Side-chain swaps in a nanobody directed at SecB

The target is the protein-export protein SecB from a Rhodobiaceae bacterium.

Target sequence: MAEEKKAAAASGATAAAPSINILTQFIKDLSYESPNPAVALAKMQGKAPPMNVAVNVGGKALSDTDFEVDLAIEAKAGDGEAVVFNLELVYSAIMKVENVTQEQLHPIVYIEGPRMLFPFARQIVSSVTGAGGVPPVLLQPIDFVGLYRQRMTQIASEAASKESKTN

Starting nanobody, numbered sequentially rather than by an antibody scheme: EVQLVESGGGLVQAGGSLRLSCAASGSTVSFPYAGWYRQAPGKQRVVVASIYSDGYTDYSNSVKGRFTISRDNAKNTVYLQMNSLKPEDTAVYYCWLLTDFDTWYWGQGTQVTVSS

Predicted structure:
């Protein structure tokens, strides 16, 4: 009894983890542009061009328990006159999150949500870039905790300067 | 509906200490993210410290080692302990809380003046 209570208390924090269900997931936006593909591919000479990848996460409450999460990925190969392609993807889900505190809810949607979507977004990026005549791009793992913290600091800095309070 | 009230500001000699408090009133909420920024006269605002629900903290380089942010969830209050104060720390200090899903609240500010 006493050891079982202690074990339950220790594992209760873990066992009481939030309930997360993906109700649906979808491409919200996808664009691929290659302005001068024949020239760009010739200049590559079989070598991968430099890549810039930007990742952003958005979230929106639809109800007390349902949330839309958006994983936005921008991938650009090459730069300036040597651009091979620009790829923009917003891959999204509707999540149902239950049995959580308010302080758990925000990071679950913004960290766990995109982490669940990322494998699908990786595959889409690979498939689309491969269809563009370049070696398929396989995105590296993303530190979604770090991305979340960076984004929160940025929002706090920007919102505090000019924005009115939200009720 | 949530209102933030900062307190604990005032006039202090260089090398002294102050403790700022930011109390949330209204609906009881827990908050995943909170912090403090300051604005000196004629200058842009600067975020000085932030704290997350998991206890992770972040500080600007100018206050690191001198300021400590903490939170008391039972009281819906965020604190900023300011030690070894310098004249450069003179500013209006504002707190913020993120609460509900994606609702941000900002305080009215409290003046801190550090005389040399």
């Amino acid at each position: 009894m006493a050891e079982e209570k202690k074990a339950a208390a220790a594992s209760g924090a873990t066992a009481a983890a939030p309930s997360i269900n993906i109700l649906t997931q979808f491409i919200k936006d996808l664009s691929y542009e290659s302005p001068n593909p024949a020239v760009a591919l010739a200049k590559m000479q079989g070598k991968a061009p430099p890549m810039n990848v930007a990742v952003n996460v958005g979230g929106k409450a639809l109800s007390d328990t349902d949330f839309e999460v958006d994983l936005a990925i921008e991938a650009k190969a090459g730069d300036g006159e040597a651009v091979v392609f620009n790829l923009e993807l917003v891959y999204s889900a509707i999540m149902k999150v239950e049995n959580v505190t308010q302080e758990q809810l925000h990071p679950i949607v913004y960290i766990e949500g995109p982490r669940m979507l990322f494998p699908f977004a990786r595959q889409i990026v690979s498939s689309v870039t491969g269809a563009g005549g370049v070696p398929p791009v396989l995105l590296q793992p993303i530190d979604f905790v770090g991305l979340y913290r960076q984004r929160m600091t940025q929002i706090a800095s920007e919102a505090a300067s000019k924005e009115s309070k939200t009720n | 509906e949530v209102q933030l009230v900062e307190s604990g500001g005032g006039l202090v000699q260089a090398g002294g200490s102050l403790r700022l408090s930011c109390a949330a009133s209204g609906s009881t909420v827990s908050f995943p993210y909170a912090g403090w920024y300051r604005q000196a006269p004629g200058k842009q605002r600067v975020v000085v410290a932030s704290i997350y629900s998991d206890g992770y903290t972040d500080y600007s380089n100018s206050v690191k080692g001198r300021f400590t942010i903490s939170r008391d969830n039972a009281k819906n209050t965020v604190y900023l302990q300011m030690n070894s104060l310098k004249p450069e720390d003179t500013a209006v200090y504002y707190c913020w809380l993120l609460t509900d899903f994606d609702t941000w609240y900002w305080g009215q500010g409290t003046q801190v003046t550090v005389s040399s």

Every structure described here, and every gain, loss or lack of change in affinity, is a computational estimate rather than a measurement.

1. Under P32F+Y33A, binding to the target is predicted to be far worse. In the starting binder, these CDR1 residues rest against the target's helices, P32 on H106 and Y33 on M152 and A156. The variant cannot be placed reliably on SecB. Phenylalanine may crowd a space suited to proline, or alanine may leave a gap where the tyrosine ring lay, but the effects cannot be separated. Neither swap is kept.

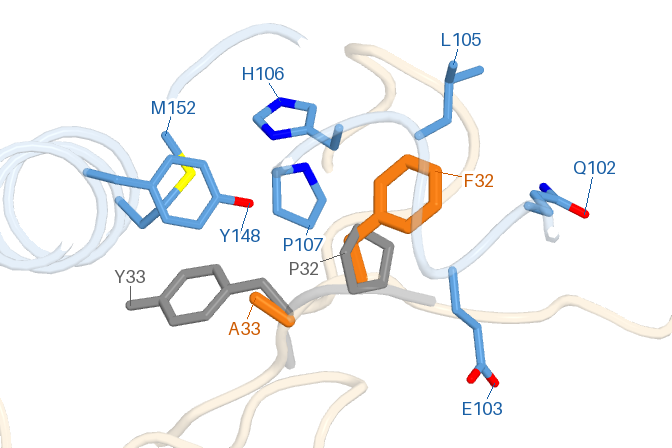
P32F+Y33A near target E103, H106, P107 and M152, with old side chains in gray, new ones in orange and target residues in blue. Throughout, dashed lines are the polar contacts of just the one model drawn; only those that persist from model to model count as bonds in the text.

2. With Y56D+W104N, the binder's predicted affinity for the target rises. In CDR2, Y56 lies against target R149, and aspartate keeps that contact while adding a salt bridge. In CDR3, W104 packs against target I155, whereas asparagine only grazes I155 and A159. Elsewhere, binder R45 gains a salt bridge to target E163, binder Y52 loses its hydrogen bond to the target's R149 backbone, and binder R71 loses its salt bridge to target E103. The new charge pairs may outweigh these losses, although neither swap can be credited alone. Both are carried forward.

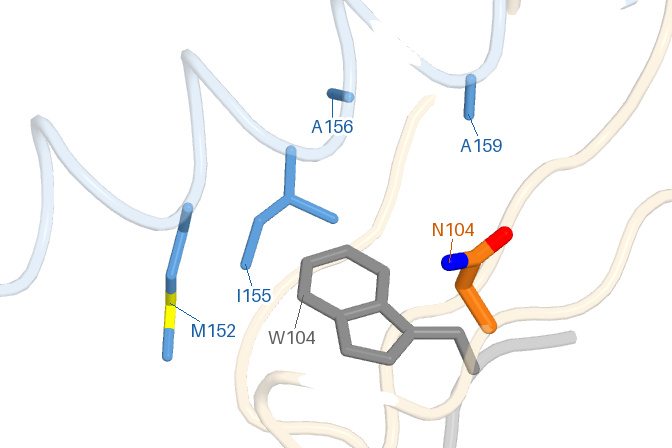
W104N beside target M152, I155, A156 and A159.

3. As a result of Y52W, computed affinity increases. In the best design so far, this CDR2 tyrosine packs only against target R149, while tryptophan also reaches M152 and T153. The larger ring system probably buries more of the helix surface, including the nonpolar methionine. This variant becomes the best design so far.

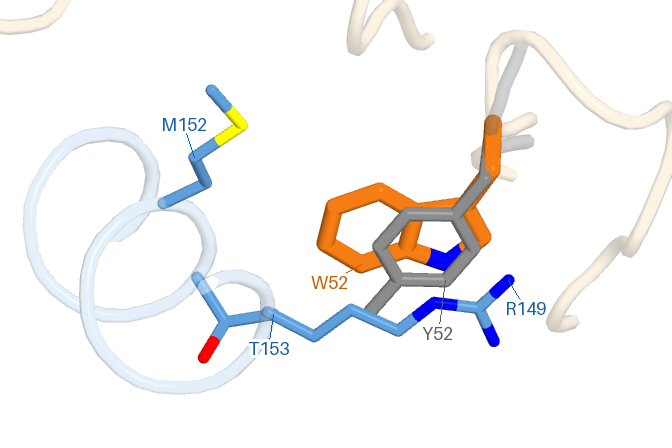
Y52W with target R149, M152 and T153.

4. Under F101M, modelled binding is essentially unaffected. F101 of CDR3 sits among target H106, Y110, Y148, R151, M152 and I155, and methionine preserves all these contacts. Binder D100 also gains a hydrogen bond to target Y110. A flexible hydrophobic chain appears to fill the site about as well as an aromatic ring, but with no clear advantage, F101 stays.

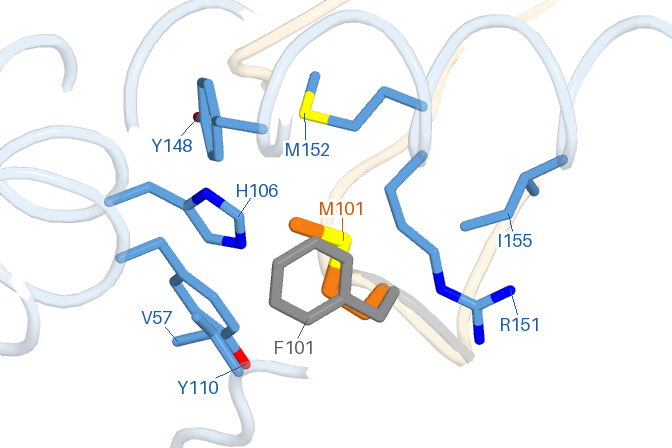
F101M among target H106, Y110, Y148, R151, M152 and I155.

5. With V29Q, the expected affinity of the binder falls. V29 of CDR1 only brushes target E103, and glutamine makes no lasting contact with SecB. So small a difference in contacts hardly explains the result; valine may instead help to hold the loop in shape. The swap is dropped.

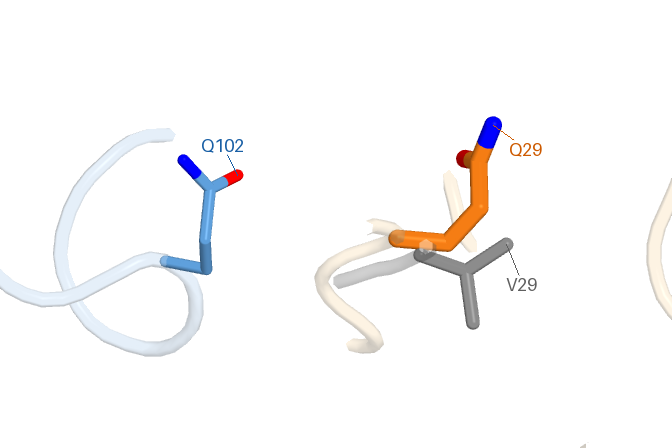
V29Q near target Q102.

6. As a result of T28D+F101N, predicted affinity decreases sharply. In CDR1, aspartate loses the glancing contact of T28 with target Q102. In CDR3, asparagine holds none of the packing of F101. Binder D100 now leans on target H106 and trades its earlier hydrogen bond to that residue for one involving the backbone. The lost hydrophobic packing seems the likelier cause, although T28D may contribute. Neither swap is retained.

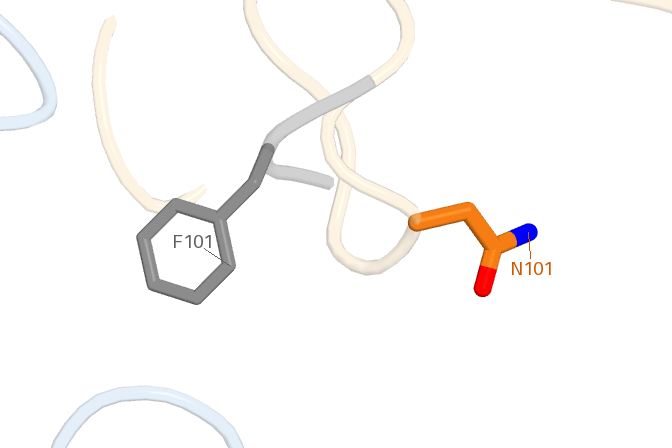
F101N, with the earlier binder laid onto the new pose.

7. Under F101Q, binding is computed to be worse. Glutamine finds no stable partner on the target, leaving the site around Y110, Y148 and M152 without the packing that phenylalanine provides. Since the similarly sized methionine is tolerated, polarity is the probable difficulty: an amide is costly to remove from water unless its hydrogen bonds are replaced. F101 remains.

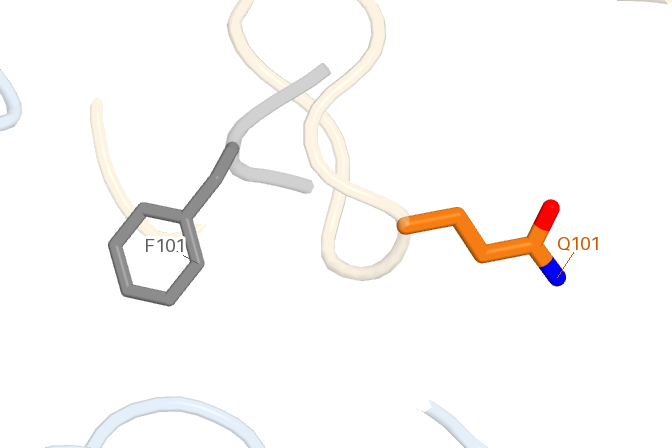
F101Q, with the previous binder superimposed on the variant's pose.

8. With Y33D+D54T, modelled affinity for the target falls steeply. In the best design so far, binder Y33 covers target M152 and T153, and D54 of CDR2 forms a salt bridge with target R149. No dependable arrangement of the complex emerges for the variant. One swap puts a charge in place of a ring that meets methionine, and the other removes a charge that complements arginine, so either could be responsible. Both are discarded.

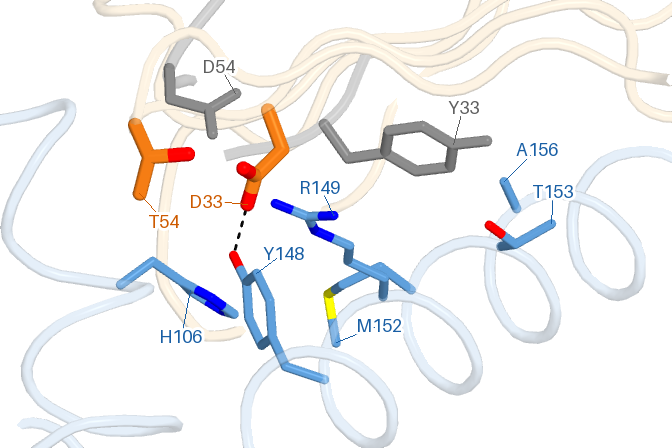
Y33D+D54T near target Y148, R149, M152, T153 and A156.

9. As a result of F101H, expected affinity decreases. Histidine keeps none of the steady contacts of phenylalanine. Nearby, binder D102 gains a salt bridge with target R151, and binder D100 rests on target H106 but no longer hydrogen-bonds to it. The smaller, more polar ring apparently suits the site poorly, which suggests that aromatic character alone is insufficient. The best design so far is unchanged.

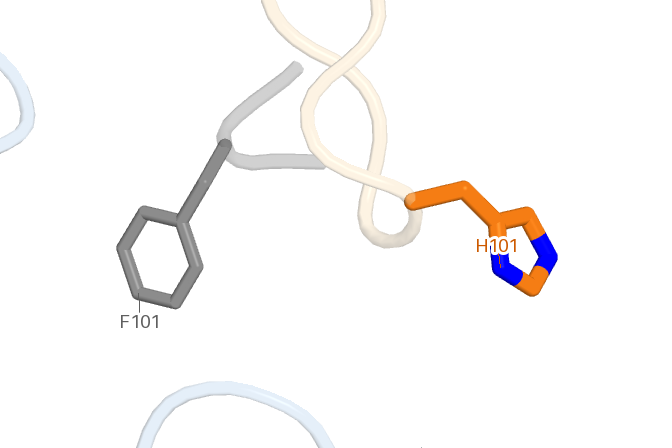
F101H, with the earlier binder overlaid on the new pose.

10. Under W52L, predicted binding is much worse. Tryptophan spans target R149, M152 and T153, whereas leucine meets Y148 and R149, and the binder shifts on the target. Binder P32 moves from target M152 to E103 and P107, framework Y37 moves from target A160 to A156, and binder Y33 leaves target T153. Hydrophobicity alone seems inadequate here, and a broad ring may help to fix the binder's position along the helix. W52 is kept.

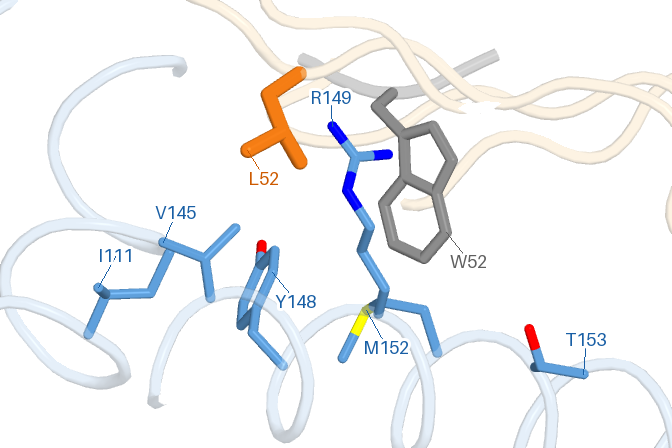
W52L with target V145, Y148, R149, M152 and T153.

11. With L98W, the binder's computed affinity falls greatly. L98 of CDR3 fits against target M152 and I155, but the variant has no trustworthy pose from which to read new contacts. A plausible inference is that tryptophan is too bulky for a spot where binder W96 and F101 also converge on target I155. Leucine stays.

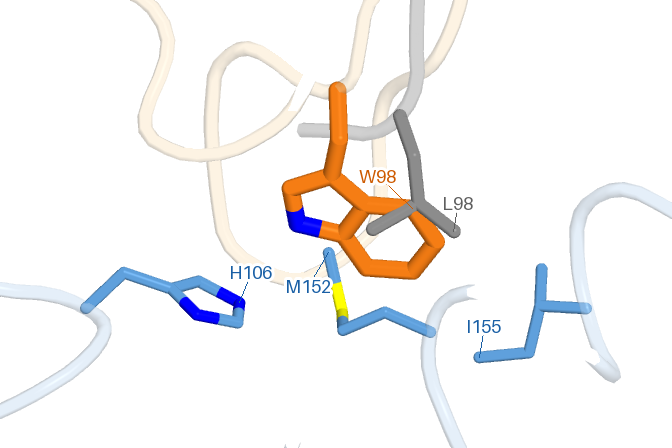
L98W near target H106, M152 and I155.

12. As a result of Y33M+N104I, modelled affinity decreases by a large margin. Beforehand, binder Y33 lies on target M152 and T153, and binder N104 skims target I155 and A159; afterwards, the binder's placement is uncertain. Methionine may be a poor substitute for the flat tyrosine ring, but isoleucine could also disturb CDR3, and the variant does not distinguish these explanations. Neither swap goes forward.

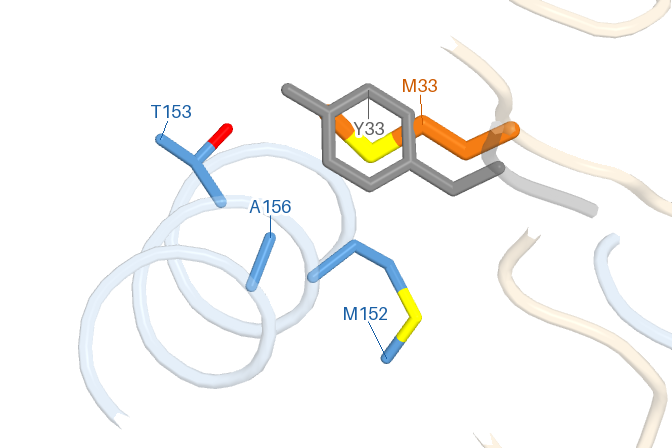
Y33M beside target M152, T153 and A156.

13. Under F101Y, binding is predicted to be about the same. Like phenylalanine, tyrosine nestles among target H106, Y110, Y148, R151, M152 and I155. The shared benzene ring presumably supplies the packing, while the hydroxyl is accommodated without evident benefit. The best design so far keeps F101.

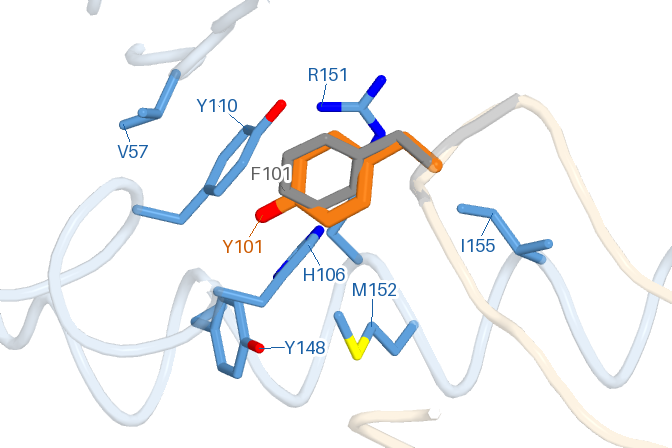
F101Y among target H106, Y110, Y148, R151, M152 and I155.

14. With W52F+L98Y, expected affinity falls sharply. Binder W52 and L98 both touch target M152, the former also meeting R149 and T153 and the latter I155. The variant yields no convincing bound structure. Phenylalanine offers less surface than tryptophan, and tyrosine may overfill position 98, as suspected for L98W, but the share of each is unknown. Both swaps are set aside.

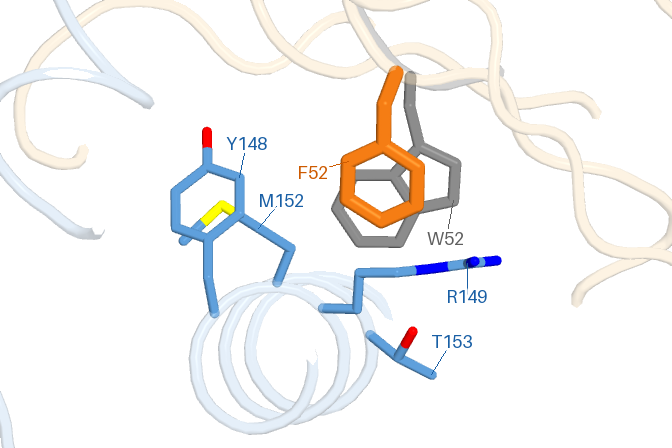
W52F with target Y148, R149, M152 and T153.

15. As a result of F101K, computed affinity decreases. Lysine does not settle into the site that phenylalanine occupies. Binder D102 gains hydrogen bonds to target H106 and Y110, and binder D100 exchanges its hydrogen bond to target H106 for packing. Despite its long aliphatic stem, lysine carries a charge that is probably unfavorable to bury, especially near target R151. The swap is not adopted.

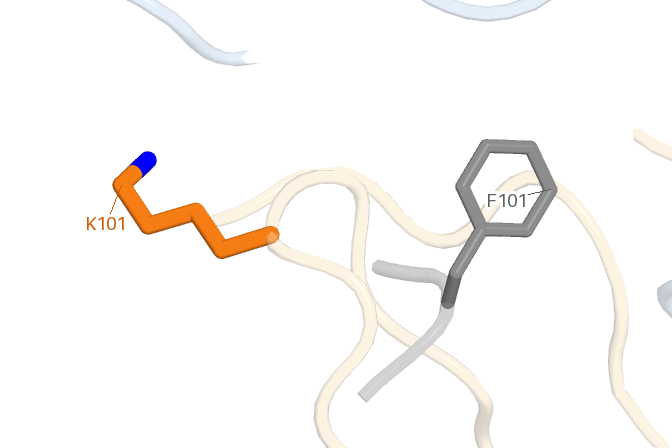
F101K, with the previous binder laid onto the variant's pose.

The best design overall is variant 3, which carries Y52W+Y56D+W104N. It is predicted to bind far better than the starting nanobody, with moderate confidence in the modelled interface.

Final sequence: EVQLVESGGGLVQAGGSLRLSCAASGSTVSFPYAGWYRQAPGKQRVVVASIWSDGDTDYSNSVKGRFTISRDNAKNTVYLQMNSLKPEDTAVYYCWLLTDFDTNYWGQGTQVTVSS

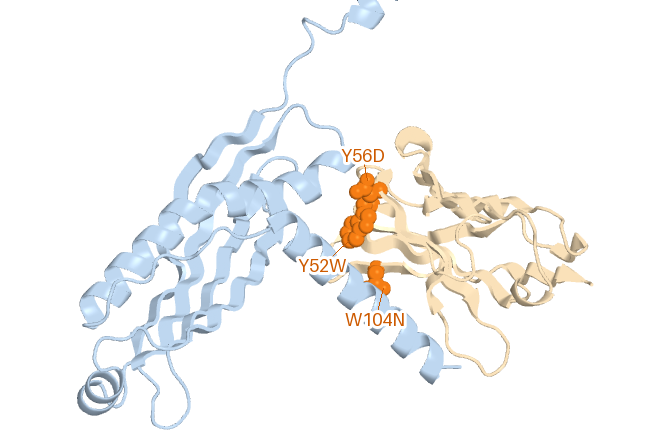
The whole final complex, with the target in pale blue, the binder in pale orange and the side chains of Y52W+Y56D+W104N as orange spheres.

The predictions favor a binder that covers the helical surface around target M152 and I155 with closely fitting hydrophobic side chains. Binder position 101 calls for a sizeable, largely nonpolar residue, with phenylalanine, tyrosine and methionine about equal. At position 52, tryptophan is preferred to tyrosine and strongly preferred to leucine, whereas position 98 favors leucine over tryptophan. Binder P32 and Y33 appear worth preserving, although they are changed only in paired swaps.

Around this core, the favored design pairs charges: binder D54 and D56 with target R149, binder R45 with target E163, and binder R71, whose salt bridge reappears in the final model, with target E103. The support for D56 is shared with the accompanying W104N. Binder Y37, W96 and W106 extend the packing along the target helix from I155 to E163. The predictions argue against strongly polar or positively charged residues at binder position 101, added bulk at 98, a smaller side chain at 52, and glutamine at 29, even though that position scarcely meets the target.